# Side-chain substitutions in a minibinder against a Pam3 gp18-like protein

The target is a cyanophage baseplate Pam3 plug gp18 domain-containing protein from Thorsellia anophelis DSM 18579, possibly just one domain of it.

Target sequence: MLKIPLDRDAYFQQSFELSPDYRIQITFRFNSIATDWMIDVFDYHLQRYVAQGVALVVGVPLLWRHPIDYFFLLNDLSGLDIDPFSVNDLANRFEFYVLMKNELKA

Starting minibinder, 76 residues: SQEELEKKLEKYLKRVFSMLAGSDDESMVRVVNVAALRIFQEHFPGISKESLIKVINKFSKEFPREAGNLLDYLNN

This is the structural model for those sequences.
């Protein structure tokens, strides 16, 4: 399980390795019209976007049903369980995690 | 102290289980539930397995599915 850094900008990218030689890039972008946050996930191992325009929502394993070995979870540190709705809200209230699907086994 | 960590876990699991109790998607509930426990352990790495089990068992009547998921995970 890895904690993904969250910036205070309306648009930012985080690139990192899930495991040796397995790199992904996540684009975080605020939609000021819908007042929600979205992510795009590019997988360098698969050489494609595995998802684009996925809404950041609390309490949902994001990409769980996608044919990839990982998923994401948004943790609300405030306990309000309200999805992020402003530019500052994401970094101020939340942590973002990536988990390998197999690491949930004992 | 383990007692202090147990109080924090009890409050946290009450919130998590209450959120999950409204869903009938069994696989999603299990995934989110186990991930939530892993996140707690990252924030509080000093909590013992005995303390985890003790607190989870307090919820076995009110949240039998959610408590069961975590007990199965920990005893595996």
């Amino acid at each position: 399980m890895l904690k993904i850094p969250l910036d205070r900008d309306a648009y930012f990218q985080q690139s990192f390795e899930l495991s040796p030689d397995y790199r992904i890039q996540i684009t975080f972008r605020f939609n000021s019209i819908a007042t929600d946050w979205m992510i795009d996930v590019f997988d360098y191992h698969l050489q494609r976007y595995v998802a684009q325009g996925v809404a950041l929502v609390v309490g949902v394993p994001l990409l769980w049903r996608h044919p990839i070995d990982y998923f994401f979870l948004l943790n609300d540190l405030s306990g309000l369980d309200i999805d992020p709705f402003s530019v500052n809200d994401l970094a101020n209230r939340f942590e973002f995690y990536v988990l390998m699907k197999n690491e949930l086994k004992a | 102290s383990q007692e202090e960590l147990e109080k924090k876990l009890e409050k946290y699991l009450k919130r998590v289980f209450s959120m999950l109790a409204g869903s009938d998607d069994e696989s999603m509930v299990r995934v989110v539930n186990v991930a939530a426990l892993r996140i707690f352990q990252e924030h509080f790495p000093g909590i013992s397995k005995e303390s985890l089990i003790k607190v989870i068992n307090k919820f076995s009547k009110e949240f039998p599915r959610e408590a069961g998921n975590l007990l199965d995970y920990l005893n595996n």

The target's site includes strand residues F71, L73, N75, E95, Y97 and L99, helical E103 and L104, and loop residues such as M1, G59, P61, W64, R65 and D81. The starting binder faced it mainly with helix 2, flanked by helices 1 and 4.

All structures and binding effects here were computed, and none was measured. Every substitution was made in the binder, and each mutant was built on and compared with the best design so far, the current lead.

## 1. V34I+E66Q

V34I+E66Q was predicted to strengthen binding and became the current lead. On helix 2, isoleucine lay against target L104 as valine had, perhaps covering it better with its extra carbon. Position 66, on helix 4, made no lasting target contact before or after, while binder M19 gained contact with target D81. Neither substitution was tested alone.

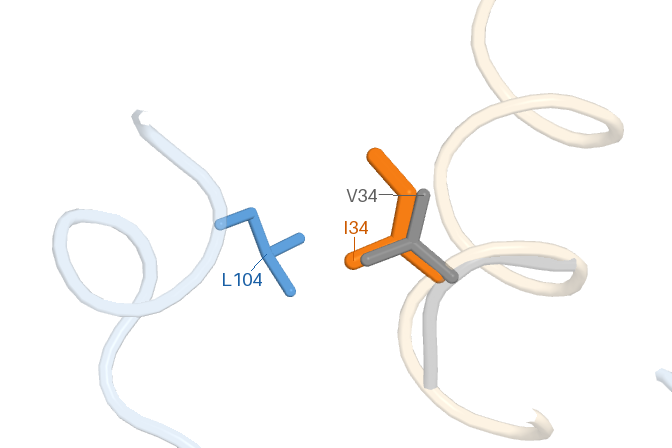
V34I beside target L104, with the old side chain gray, the new one orange and target residues blue. In every panel, a dashed line is a polar contact in that particular model; the text goes by what most predictions agree on, which may be fewer bonds.

## 2. I39M+Y73S

Predicted affinity was far lower with I39M+Y73S, so the lead stayed. On helix 2, M39 kept isoleucine's contacts with target M1, N75 and Y97 and added L73. On helix 4, serine lost tyrosine's contact with target A106. Binder R38 also lost its hydrogen bond to the target's E103 backbone. New contacts elsewhere apparently did not compensate.

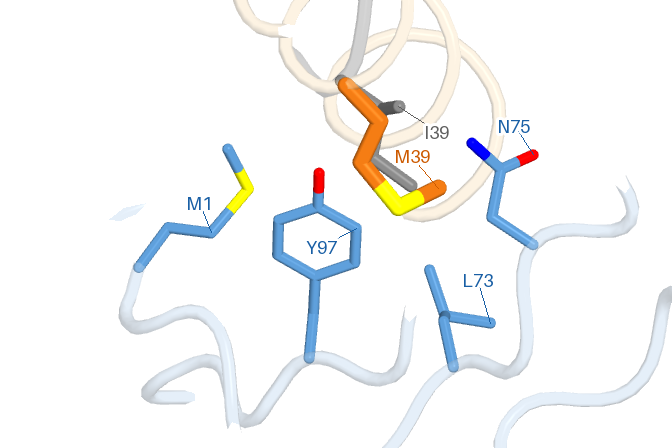
I39M with target M1, L73, N75 and Y97.

## 3. R15L+I39M

R15L+I39M was predicted to bind worse and was dropped. On helix 1, leucine still touched target G79 but could not replace arginine's salt bridge to D81. M39 again reached target L73, and binder R38 again lost its backbone hydrogen bond. Either the missing charge or the more flexible methionine could have been responsible.

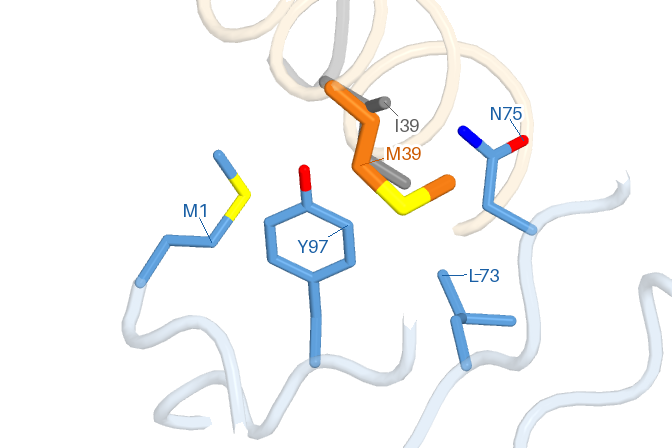
I39M among target M1, L73, N75 and Y97.

## 4. Y73M

Y73M was predicted to weaken binding and was not kept. Tyrosine had rested on target A106, whereas methionine found no stable partner, and binder R38 lost contact with target M1. A rigid ring probably suits the target's C-terminal end better than a flexible chain.

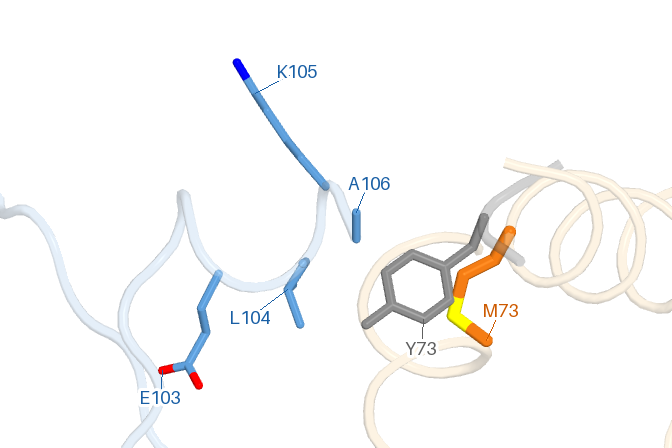
Y73M near target E103, L104, K105 and A106.

## 5. E42D

With E42D, predicted affinity was higher, making this the current lead. Both acids touched target M1 from helix 2. The substitution shortened the side chain and preserved its charge, but the unchanged contacts leave the gain unexplained.

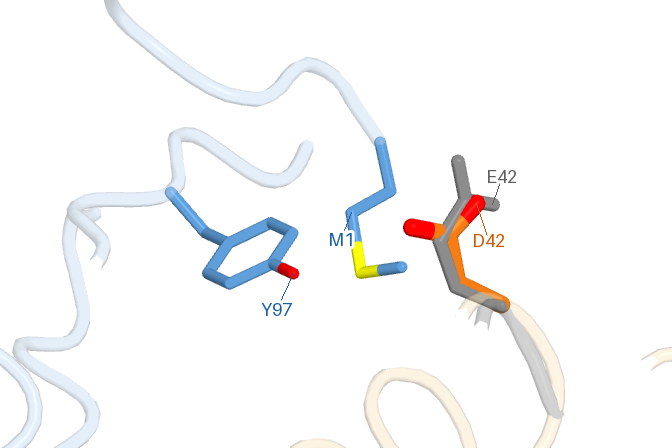
E42D with target M1 and Y97.

## 6. L20F+H43K+Y73F

L20F+H43K+Y73F was predicted to bind better, and all three substitutions were carried forward. On helix 1, L20 had only grazed target G59, while phenylalanine lay across G59 and V60. On helix 2, lysine turned histidine's hydrogen bond with target E95 into a salt bridge. F73 covered target L104, K105 and A106, where the lead's tyrosine had just brushed E103.

Binder A35 also gained contact with target F71, although binder R38 and I39 lost packing against target E103 and N75, respectively. Broader nonpolar contact and charge pairing are both plausible contributors, but their shares cannot be separated.

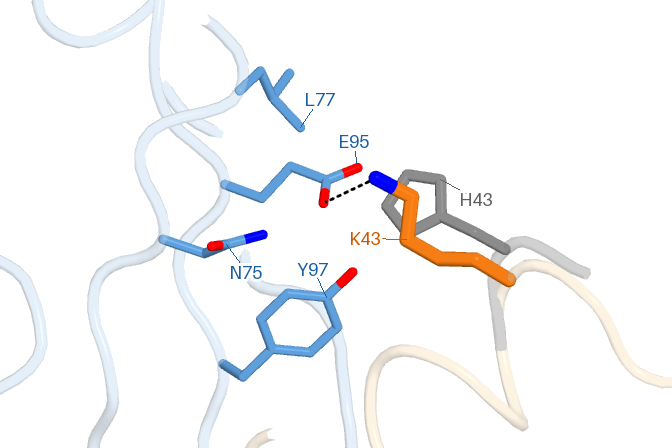
H43K with target N75, L77, E95 and Y97.

## 7. M28T

Predicted affinity was lower with M28T, which was discarded. Threonine still met target P61 from helix 2, but neighboring binder S27 lost its hydrogen bond to target R65. A short, polar, beta-branched residue may cover proline less well, and it is generally less favorable in a helix.

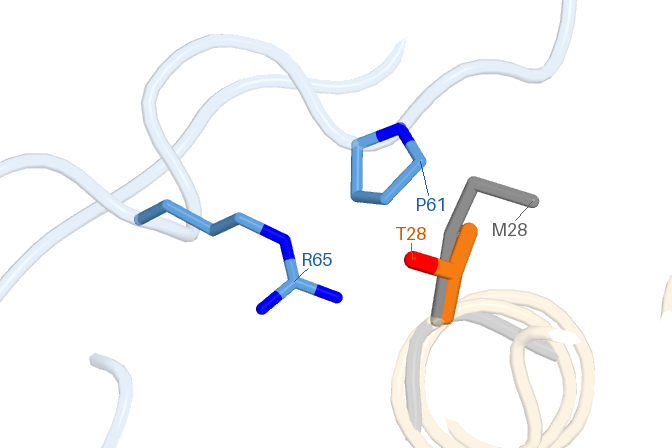
M28T beside target P61 and R65.

## 8. R15K+M19K+V31L

R15K+M19K+V31L was predicted to weaken binding, leaving the lead in place. K15 retained the salt bridge to target D81, and on helix 1 both lysines formed backbone hydrogen bonds, to target G79 and V58. On helix 2, L31 met the same target residues as valine: P61, W64, F71 and L104.

However, binder S27 lost its hydrogen bond to target R65, and binder R38 lost its salt bridge to target E103. The larger leucine might have nudged the helix, though it was never tested alone.

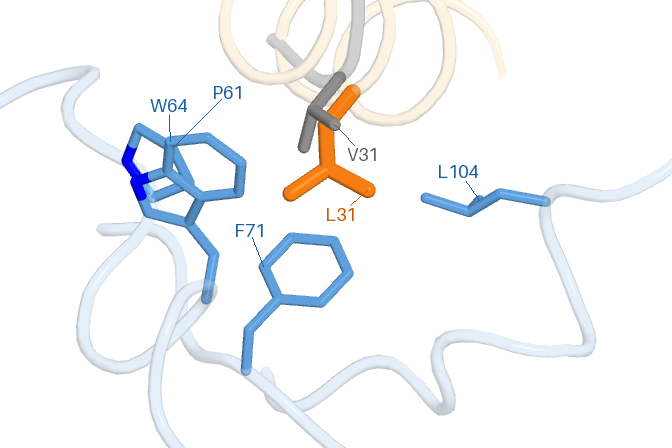
V31L among target P61, W64, F71 and L104.

## 9. M19R

M19R left predicted affinity about the same and was not adopted. Methionine had leaned on target G59 and D81. Arginine instead touched V58, hydrogen-bonded to its backbone and formed a salt bridge with D81. Those polar gains may have been offset by lost packing and the cost of desolvating a charge.

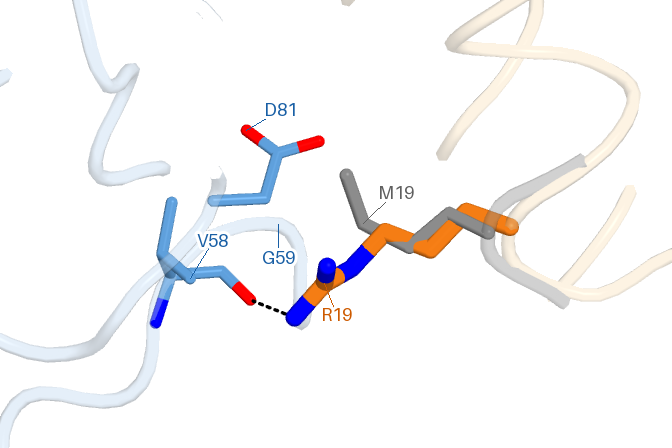
M19R with target V58, G59 and D81.

## 10. A35S

A35S was predicted to bind about as well as the lead, so alanine stayed. Alanine sat against target F71 from helix 2, whereas serine only skimmed F71, L73, L99 and L104. Binder R30 gained a hydrogen bond to the target's L104 backbone, while binder S27 lost its bond to target R65. Serine was probably small enough to be tolerated in this nonpolar spot.

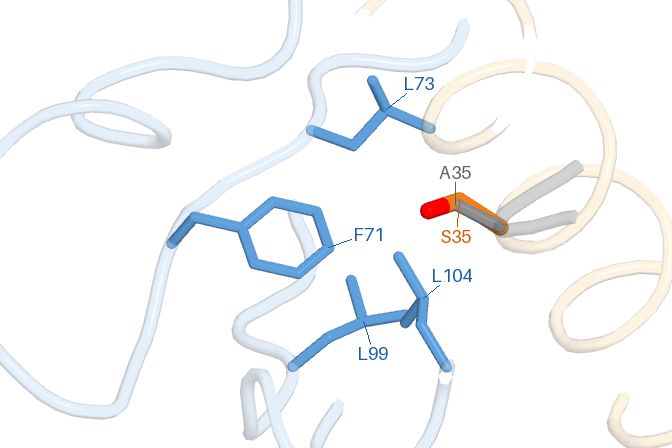
A35S facing target F71, L73, L99 and L104.

## 11. M19L+I39F

M19L+I39F was predicted to bind far worse and was set aside. In the lead, M19 touched target G59 and D81, and I39 touched target M1 and Y97. The mutant could not be placed reliably on the target, so its contacts are unknown. Crowding by phenylalanine is one possibility, but leucine may also have contributed.

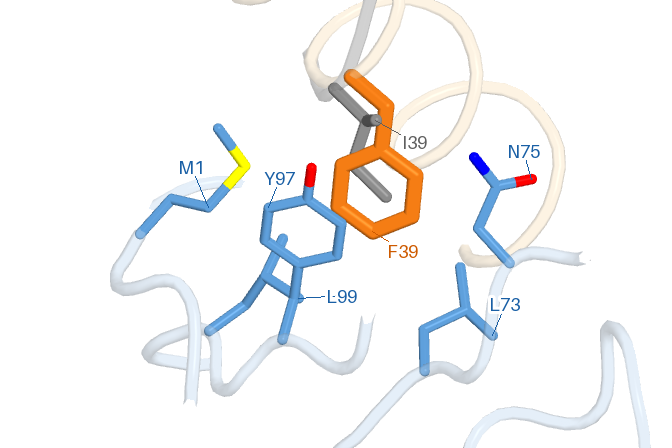
I39F near target M1, L73, N75, Y97 and L99.

## 12. S27E+D42H

Predicted affinity was higher with S27E+D42H, which became the current lead. On helix 2, serine had hydrogen-bonded to target R65. The longer, negatively charged glutamate formed a salt bridge with R65 and a hydrogen bond with W64. Histidine touched target M1 just as aspartate had. The contacts suggest E27 as the source of the gain, but the pair was not separated.

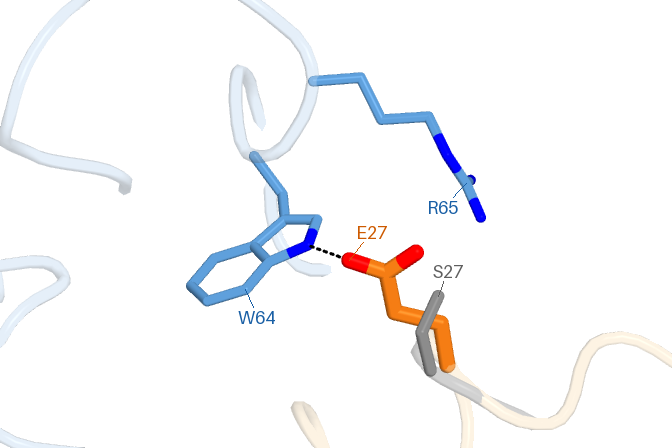
S27E with target W64 and R65.

## 13. A35L

A35L was predicted to weaken binding greatly and was not retained. Leucine reached beyond target F71 to L73 and L99, but binder V31 lost contact with target F71, and binder M19 with target G59. Given that serine was tolerated, size was the likely problem: leucine may have propped the helix away from the surface.

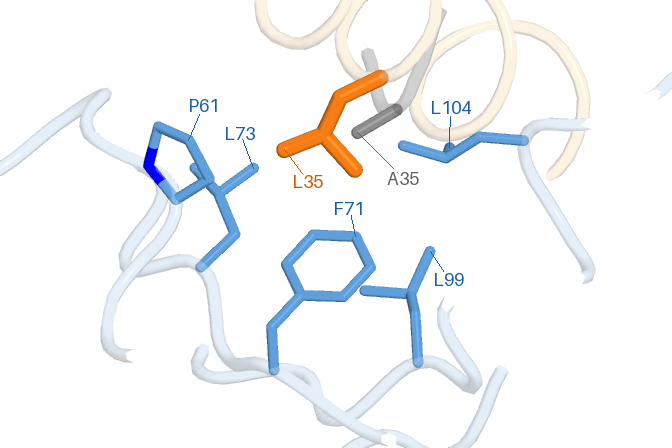
A35L among target P61, F71, L73, L99 and L104.

## 14. R38L

R38L was predicted to bind better and took over as the current lead. Arginine, on helix 2, had formed a salt bridge with target E103 in the starting design, but by now had only marginal contact with E103 and M1. Leucine settled against target L99 and E103. Compact nonpolar packing was apparently worth more than a charge that had lost its partner.

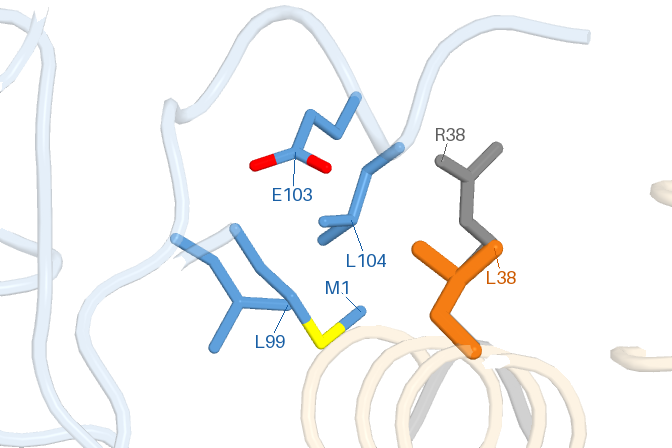
R38L with target M1, L99, E103 and L104.

## 15. N76S

Predicted affinity was essentially unchanged by N76S, and the lead stayed. At the binder's C-terminus, serine rested on target A106, which asparagine had only brushed. Such a small contact at a chain end probably contributed little.

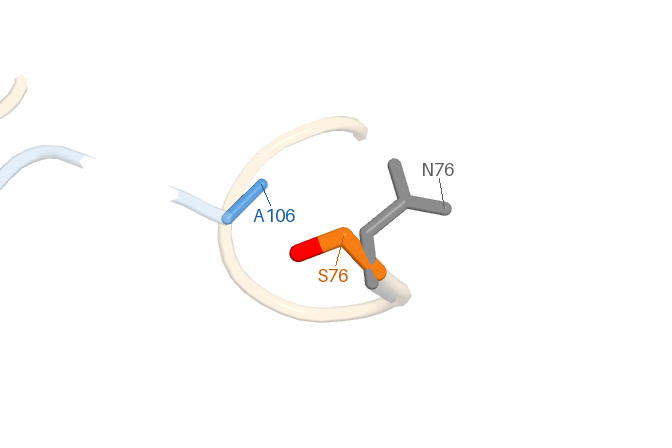
N76S beside target A106.

## 16. E4A

E4A made no appreciable difference to predicted binding and was left out. Neither glutamate nor alanine held a target contact from this early position on helix 1, consistent with the neutral result.

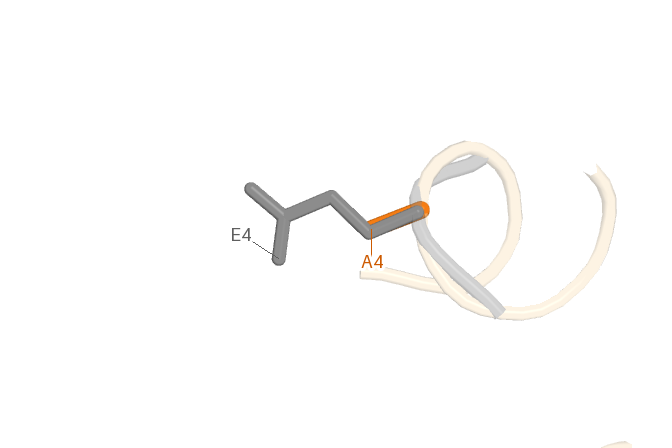
E4A, with no target residue close enough to be drawn.

## The final design and what the target wants

The best design was mutant 14, predicted to bind far better than the start, with a confidently modelled interface. It carried L20F+S27E+V34I+R38L+E42H+H43K+E66Q+Y73F.

Final sequence: SQEELEKKLEKYLKRVFSMFAGSDDEEMVRVVNIAALLIFQHKFPGISKESLIKVINKFSKEFPRQAGNLLDFLNN

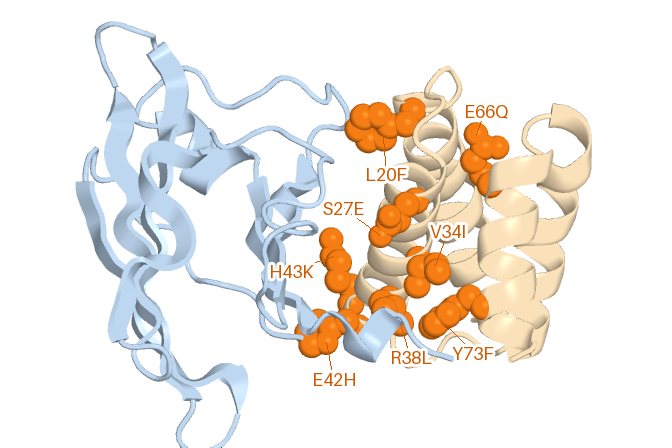
The final complex, with the target pale blue, the binder pale orange and side chains that differ from the start as orange spheres.

The predictions favor a nonpolar face on helix 2. Binder M28, V31 and V32 covered target P61, with V31 also meeting W64, F71 and L104. Binder I34 lay on target L104, binder L38 on target L99, and binder I39 on target M1, L73 and Y97. Position 35, facing target F71, needs a small side chain such as alanine or serine.

Around that core, they favor complementary charges: binder R15 against target D81, binder D25 and E27 against target R65, and binder K43 against target E95. Aromatic rings appear to suit the flanks, with binder F20 on target G59 and V60 and binder F73 on target L104 to A106. Much of this evidence came from combined substitutions. Position 19 tolerated methionine or arginine, and the improved designs included both aspartate and histidine at 42.

The clearest things to avoid are bulk at 35, threonine at 28 and methionine at 73. Replacing I39 with methionine or phenylalanine also looks unfavorable, though both were tried only in combination. Extra contacts did not reliably raise predicted affinity, particularly when existing ones were lost along the way.